User: The target is a dynein heavy chain ATP-binding dynein motor region domain-containing protein from Bilateria, possibly just one domain of it: MTGWNSEGLPPDELSVQNGILTTRASRFPLCIDPQEQALFWIKKREHPHNLKIVTFNDADFLKQLEIAIKYGFPVLFQDVDNYIDPVIDNVLEKNIKTQGGRSFVILGDKEVDYDPKFRMYLTTKIANPSFNPAVYAKATVINYTVTISVS

The starting design is a 70-residue minibinder: GKVRIPQIDIKFLLLVMASEKLAYRFYNILKSKGKVDNIILEKINGKWYIFMEFKSKKDKDEVLKWLKSQ

Co-folded model of the target and the binder:
């Protein structure tokens, strides 16, 4: 049994595939998650790593994101809607600049030191979202469907 | 047995196989072809997975063609 099952990700083949995409793809995951399967799993998995949980409606989400990038904490944006604030585009696109071994990303008007342990997750409860097509180039869009074991 | 994943995304492919020996053989061949942008081999729940990302549909289709010929 993998650690994913103990974290609440079901052991069926589709759930394992979603887990691989969420953790291994080169772009940060945007999970279509109407039943909150990804949300629950990510919360359990990342809780020991100082997971920061925000929404784009939180007044301090930029401050929380800045801190997470600098110190390498995981961030979860939950309740994402069809509009994703372009202020985070450099983070999604991994536009990381390197000067003399120092890595940083531009977040709004700030240069934010980039810790390679940083990771970001986005989840939405919208079953059939209408994301801007550019989102599909910036993030790994993953459909967390209800899986029924059919073995 | 092998299971192919029906994810609708032109950027990636996932192979599943039971045999460690076969998994390493496929991984090494696929890694060496230069068509895969990111390739990861790992064992999950007793099965071996090869995750691949591609820069283009053309590269993915070439890898799919090779896989079908095996």
């Amino acid at each position: 049994m993998t650690g994913w099952n103990s974290e609440g990700l079901p052991p069926d083949e589709l759930s394992v595939q979603n887990g691989i995409l969420t953790t291994r793809a080169s772009r940060f995951p945007l999970c279509i998650d109407p039943q909150e399967q990804a949300l629950f799993w990510i919360k359990k998995r990342e809780h020991p790593h100082n997971l920061k949980i925000v929404t784009f409606n939180d007044a301090d989400f930029l401050k929380q994101l800045e801190i997470a990038i600098k110190y390498g904490f995981p961030v979860l944006f939950q309740d994402v809607d069809n509009y994703i604030d372009p202020v985070i585009d450099n983070v999604l696109e991994k536009n990381i600049k390197t000067q003399g071994g120092r890595s940083f990303v531009i977040l709004g008007d700030k240069e934010v030191d980039y810790d390679p342990k940083f990771r970001m997750y986005l989840t939405t409860k919208i079953a059939n979202p209408s994301f801007n097509p550019a989102v599909y180039a910036k993030a790994t869009v993953i459909n967390y469907t209800v899986t029924i074991s059919v073995s | 047995g092998k299971v192919r994943i029906p994810q609708i995304d032109i950027k990636f492919l996932l192979l599943v196989m039971a045999s460690e020996k076969l998994a390493y053989r496929f991984y090494n061949i696929l890694k060496s072809k230069g068509k895969v942008d990111n390739i990861i081999l790992e064992k999950i729940n007793g099965k071996w997975y090869i995750f691949m990302e591609f820069k283009s549909k053309k590269d993915k289709d070439e890898v799919l063609k090779w896989l079908k010929s095996q």

Where do they meet?

Expert: The binder lays a beta sheet against a largely helical site. The target offers nonpolar Trp4, Val16, Ile20 and Leu21, flanked by acidic Glu13 and basic Arg24, with a loop from Ala25 to Arg27 alongside. The structures are predicted, and every binding outcome is computed from them, not measured.

User: How would P6V+V16Y change the interaction with the target?

Expert: It would strengthen it greatly, the prediction says. The binder's new Tyr16 packs against target Glu13 and hydrogen-bonds to Glu13 and Gln17, whereas valine only grazed Glu13. Val6, like the proline, just brushes Gln17. The pose shifts, and binder Arg4 gains a salt bridge to Glu13. Neither substitution can be credited alone, but this candidate becomes the baseline.

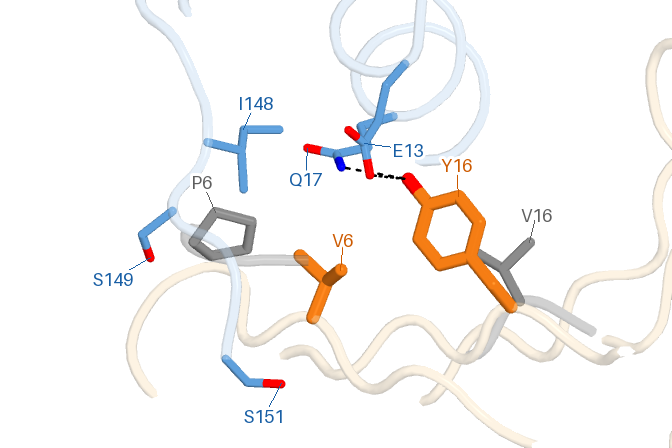
P6V+V16Y near target Glu13 and Gln17, with the old binder laid onto the new pose, old side chains gray, new ones orange and target residues blue. In every panel, a dashed line is a polar contact in that particular model; a bond that most other predictions lack is treated as absent in the text.

User: Where does K11E+F12I land relative to the baseline?

Expert: Below it in predicted binding. Binder Phe12 packs against target Leu21, Ala25 and Thr140, while the smaller isoleucine keeps only Leu21. Glu11, in a loop, hardly reaches target Arg27. Binder Tyr16 also loses its hydrogen bond to Glu13, and Phe51 its packing on Leu21.

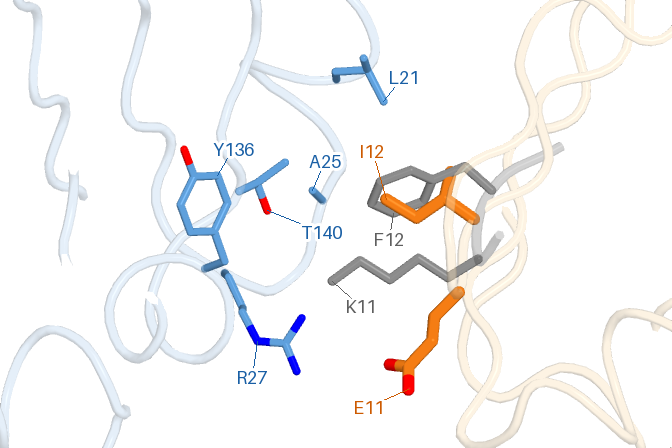
K11E+F12I with target Leu21, Ala25, Arg27 and Thr140.

User: Does R4S+Y49K bind less well than the baseline?

Expert: Yes, far less well, as modelled. Serine gives up binder Arg4's salt bridge to target Glu13. On the fourth strand, Lys49 only skims target Val16 and Ile20, where tyrosine packed. A flexible, charged side chain is probably a poor cover for that nonpolar patch, though either loss could matter.

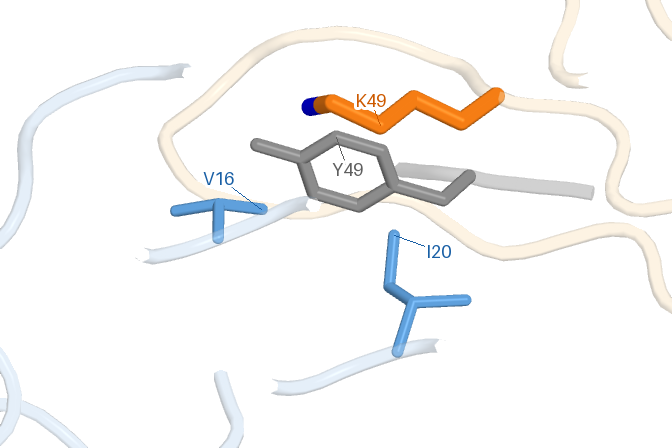
Y49K beside target Val16 and Ile20.

User: What does F12I alone do to the strength of the complex?

Expert: It is predicted to weaken it. Binder position 12 again loses target Ala25 and Thr140, and the same Tyr16 and Phe51 contacts disappear. On this baseline, F12I is enough to cause a drop without K11E.

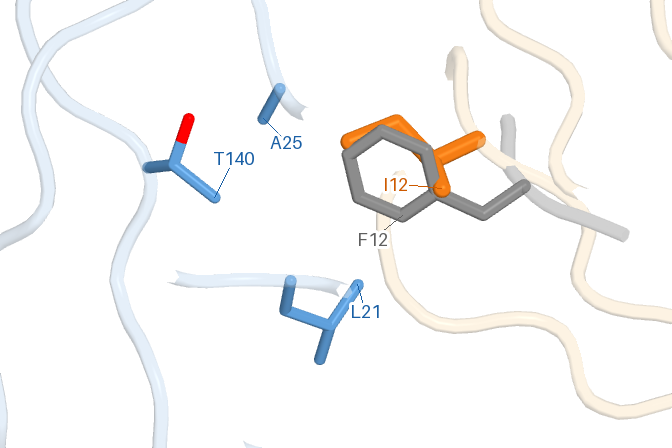
F12I with target Leu21, Ala25 and Thr140.

User: Does K11E+Y16V improve binding?

Expert: No, it makes predicted binding worse. Binder Glu11 forms a salt bridge with target Arg27, but valine cannot make Tyr16's hydrogen bonds to Glu13 and Gln17. Binder Phe12 also slips off Ala25 and Thr140. These losses seem to outweigh the bridge and some new contacts from binder Val6 and Gln7.

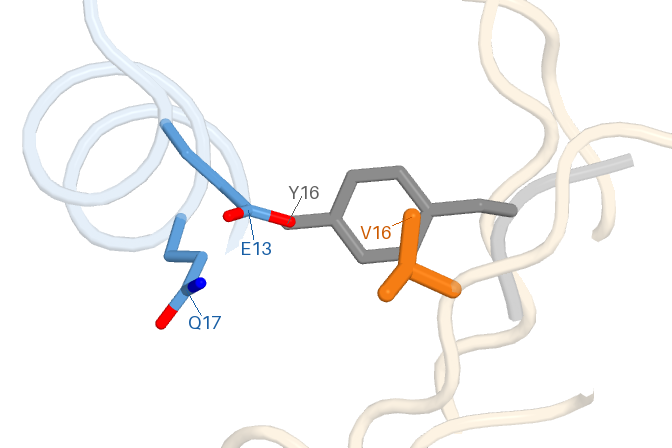
Y16V beside target Glu13 and Gln17.

User: How would I5L+N45G change the interaction?

Expert: It is expected to weaken it sharply. Binder position 5 has no steady target contact either way. Gly45 trades the loop asparagine's light touches on target Trp4, Asn5, Pro11 and Val16 for a faint one on Met1, and binder Tyr16 loses its hydrogen bond to Gln17. That hardly explains so large a drop, though glycine may loosen the loop.

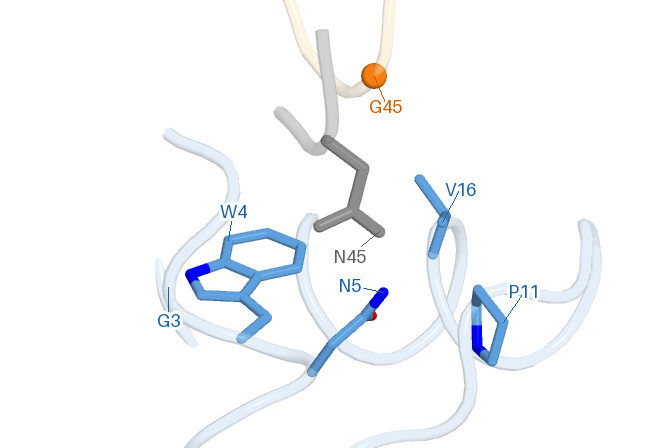
N45G near target Trp4, Asn5, Pro11 and Val16.

User: Where does V6S+I44Y land against the baseline?

Expert: Far below it, with no reliable pose predicted. In the baseline, binder Ile44 nestles against target Trp4, Val16 and Ile20, while Val6 only brushes Gln17. Tyrosine may be too bulky for that niche, but serine could also unsettle the first strand.

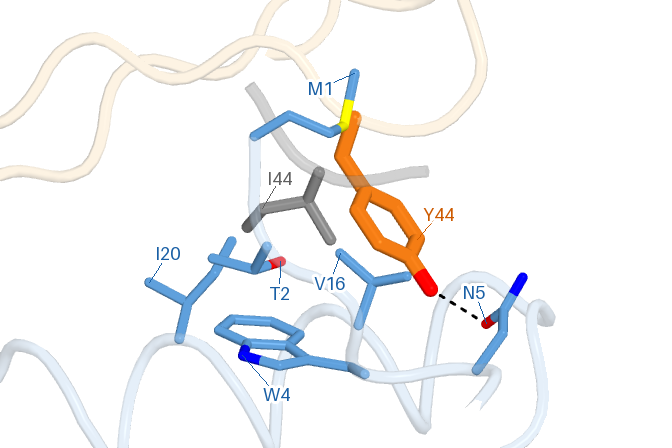
I44Y with target Trp4, Val16 and Ile20.

User: Does I10D+Y16V bind less well than the baseline?

Expert: No, it is predicted to bind better, and becomes the baseline. Binder Val16 again gives up the hydrogen bonds to target Glu13 and Gln17, while Lys47 gains a salt bridge to Glu13. Neither isoleucine nor aspartate at loop position 10 touches the target steadily. Since Y16V fared worse alongside K11E, Asp10 may help indirectly, but the contacts don't show how.

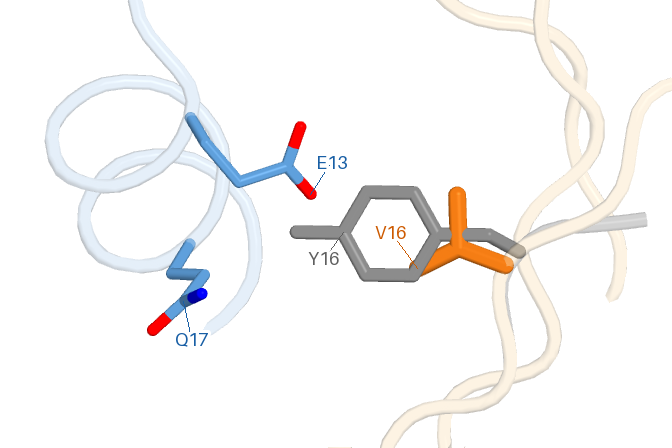
Y16V next to target Glu13 and Gln17.

User: What does K11E do to the strength of this complex?

Expert: Nothing notable in the prediction, so the baseline stays. Binder Lys11 grazes target Tyr136, whereas glutamate forms a salt bridge with Arg27. An exposed ion pair may only repay the cost of shedding water and ordering its side chains.

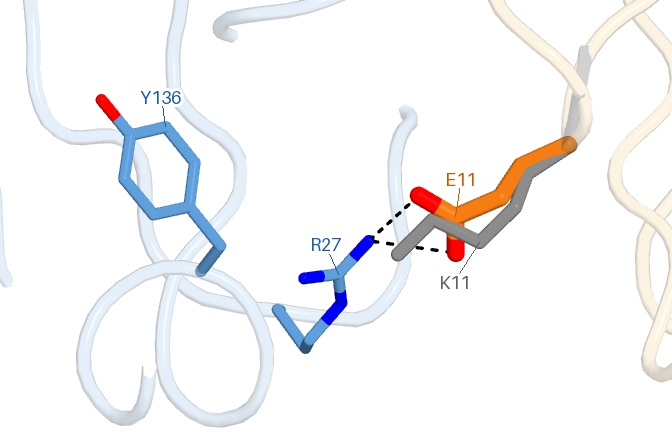
K11E with target Arg27 and Tyr136.

User: Does I44V+N45S improve binding?

Expert: No, the modelled binding is worse. The binder's shorter Val44 keeps target Trp4 and Val16 and picks up Met1, but no longer reaches Ile20. Ser45 loses asparagine's light contact with Pro11 and Val16. Both trims plausibly loosen this end of the interface.

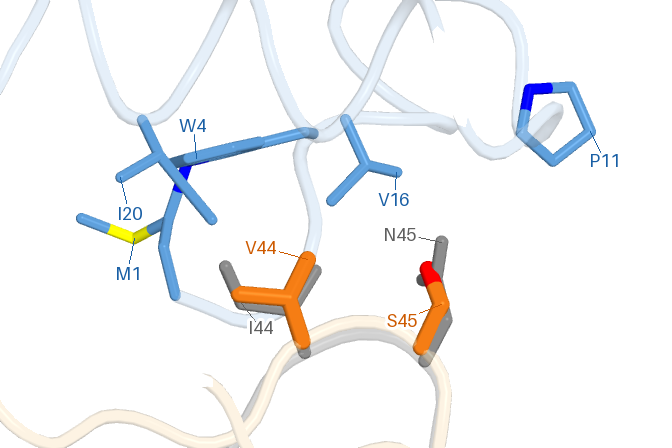
I44V+N45S among target Met1, Trp4, Pro11, Val16 and Ile20.

User: How would F12R+Y49R change the interaction?

Expert: It would weaken it severely, by prediction, and no dependable pose emerges. Binder Phe12 had covered target Leu21, Ala25 and Thr140, and Tyr49 had covered Val16 and Ile20 while hydrogen-bonding to Glu13. Placing charges on both mostly nonpolar patches is the likely problem.

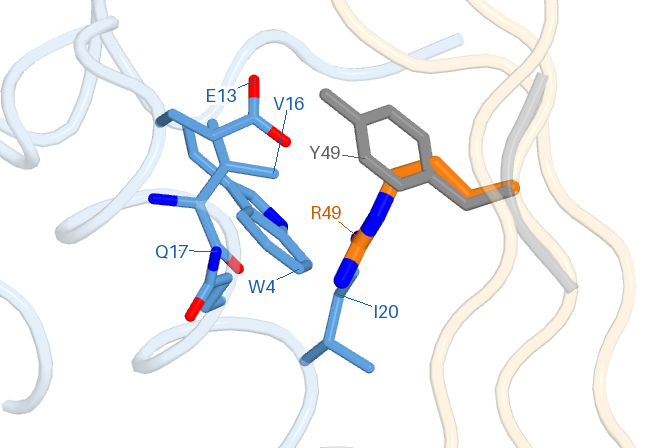
Y49R, laid onto the earlier design's pose, near target Glu13, Val16 and Ile20.

User: Where does F12I land relative to the current baseline?

Expert: Above it in predicted binding, so it is carried forward. Binder Ile12 only grazes target Leu21, Ala25, Arg27 and Thr140, but Asp9 gains a salt bridge to Arg27 and Glu53 packs on Ala25. The same substitution hurt when the binder had Ile10 and Tyr16. Its value evidently depends on context, and here the smaller side chain may let its neighbors settle closer.

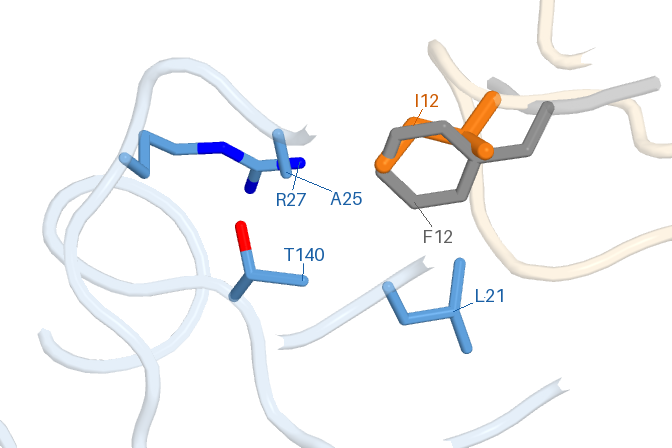
F12I with target Leu21, Ala25, Arg27 and Thr140.

User: Does R4M+Y49A bind less well than the baseline?

Expert: Yes, much less well in the model, and in a different pose. Binder Met4 cannot keep the salt bridge to target Glu13 and ends up brushing Gln37, Val146 and Thr147. Ala49 loses all of tyrosine's packing on Glu13, Val16 and Ile20. Together they probably remove too much of what holds the sheet in place.

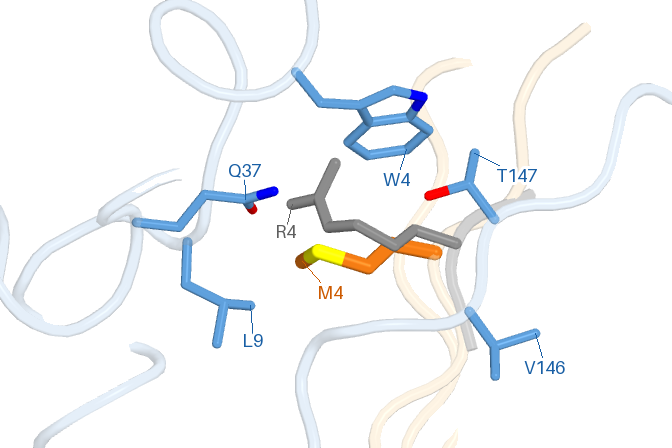
R4M near target Gln37, Val146 and Thr147, with the old binder laid onto the new pose.

User: What does R4K+E42K do to the strength of the complex?

Expert: It weakens it, as computed. Binder Lys4 preserves the salt bridge to target Glu13, but Lys42 puts a positive charge beside target Arg24, where glutamate had paired with it. The pose shifts, and binder Glu53 comes off Ala25. Repulsion is the likelier cause, though the substitutions aren't separated.

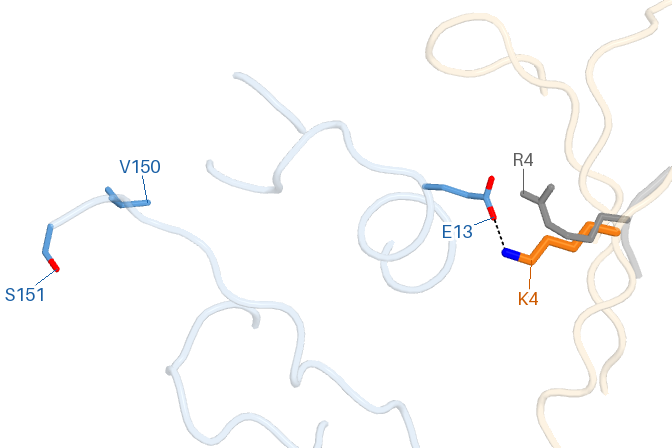
R4K beside target Glu13.

User: Does K11E improve binding now that the binder has Ile12?

Expert: No, it is predicted to be roughly neutral and isn't kept. Binder Lys11 has no steady contact, and glutamate again pairs with target Arg27. Binder Asp9 already engages that arginine, so another partner may add little.

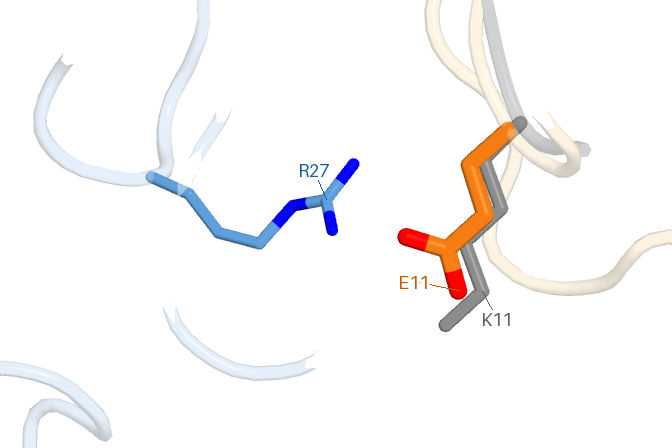
K11E beside target Arg27.

User: How would E42R+Y49W change the interaction?

Expert: It should weaken it greatly, according to the model, and the pose is different. Binder Arg42 loses the salt bridge to target Arg24 and finds no steady partner. Trp49 packs only on Val16, giving up Glu13 and Ile20. The reversed charge, the larger ring or both could be responsible.

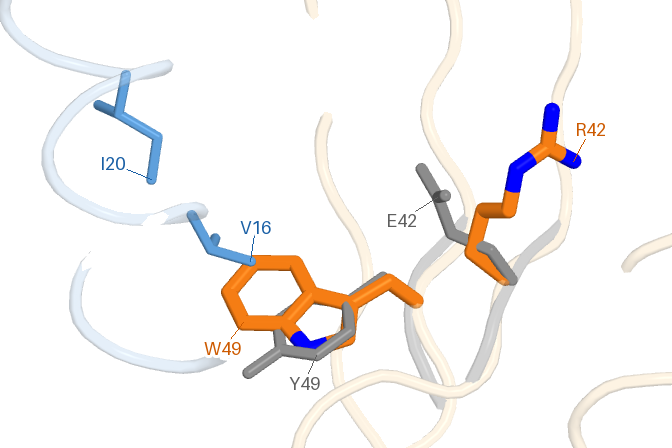
E42R+Y49W near target Val16 and Ile20, with the old binder laid onto the new pose.

User: Where does R4M+F51Y land relative to the baseline?

Expert: Below it, in the prediction. Binder Tyr51 keeps phenylalanine's packing on target Ile20, Leu21, Arg24 and Ala25, while Met4 rests against Glu13 without a salt bridge. Binder Tyr49 gains a hydrogen bond to Glu13, but Asp9 loses Arg27, Asn45 loses its hydrogen bond to Pro11's backbone, and Glu53 leaves Ala25. The missing charge may matter, though the added hydroxyl can't be ruled out.

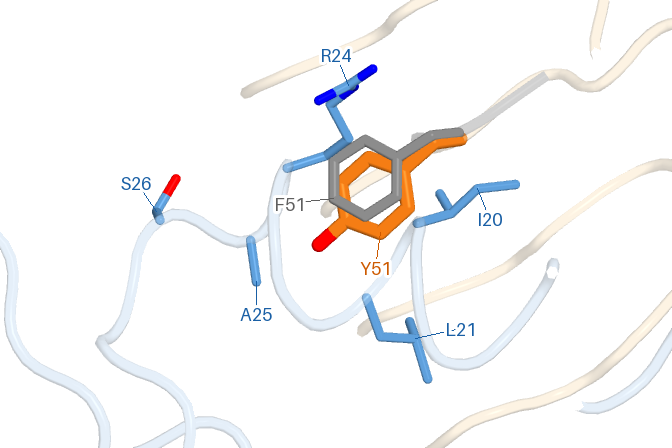
F51Y against target Ile20, Leu21, Arg24 and Ala25.

User: Does V6L+I44V bind less well than the baseline?

Expert: Yes, it is expected to bind less well. Binder Leu6 gains packing on target Gln17 and Ser149, but Val44 keeps only Val16, losing Thr2, Trp4 and Ile20. Binder Leu14 also leaves Ile20, and Tyr49 leaves Glu13. Both Val44 candidates miss Ile20, suggesting that isoleucine's extra carbon matters.

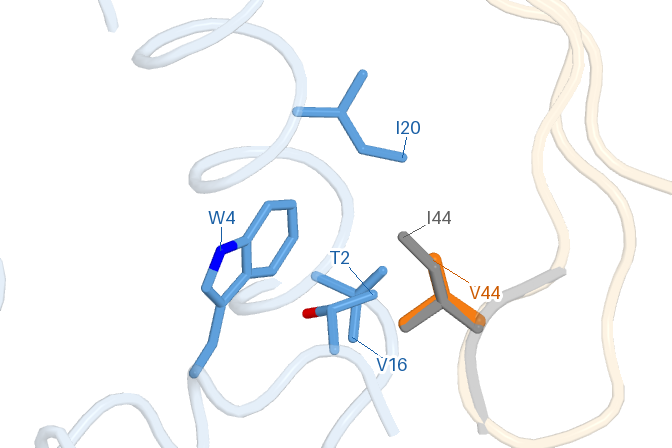
I44V with target Thr2, Trp4, Val16 and Ile20.

User: What does R4H+F51G do to the strength of the complex?

Expert: It weakens it drastically in the model, and the binder sits differently. Binder Gly51 has no side chain to cover target Ile20, Leu21, Arg24 and Ala25, and merely grazes Trp4. His4 abandons Glu13 to pack against and hydrogen-bond with Thr147. Losing a central ring and a salt bridge together probably undoes the original fit.

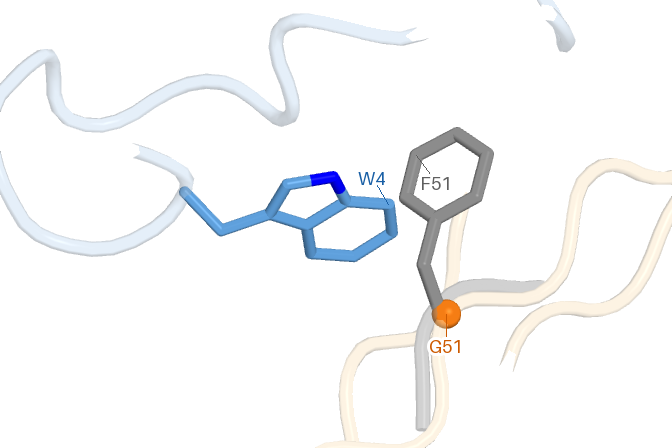
F51G near target Trp4, with the old binder laid onto the new pose.

User: Which design is best overall?

Expert: The one carrying P6V+I10D+F12I, with position 16 back at valine. It is predicted to bind far better than the start, with a confidently modelled interface: GKVRIVQIDDKILLLVMASEKLAYRFYNILKSKGKVDNIILEKINGKWYIFMEFKSKKDKDEVLKWLKSQ

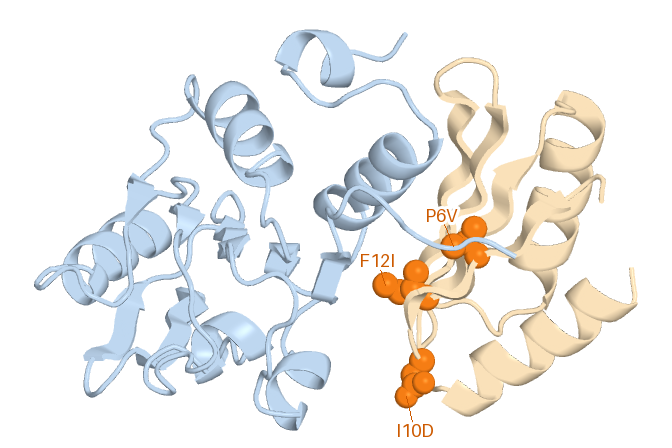
The whole final complex, with the target pale blue, the binder pale orange and side chains that differ from the start as orange spheres.

User: What does this target want from a binder?

Expert: The predictions favor a nonpolar sheet face with matched charges around it. At the center, binder Ile44, Tyr49 and Phe51 cover target Trp4, Val16, Ile20 and Leu21, helped by Ile8 and Leu14. That suggests a branched side chain of isoleucine's size at 44 and aromatic rings at 49 and 51.

Around that core, they favor positive binder residues at 4 and 47 for target Glu13, and acidic ones at 42 and 9 for Arg24 and Arg27. Binder Asn45 hydrogen-bonds to the backbone of target Pro11, and Glu53 to Ser26. The best side chains at binder positions 12 and 16 appear to depend on their surroundings, and an extra salt bridge from position 11 brings no predicted gain.

They disfavor shrinking or charging the core, enlarging 44 or 49, trimming Asn45, removing the charge at 4, and facing target Arg24 with a positive residue. Those lessons come from paired substitutions, so each position's share remains an inference.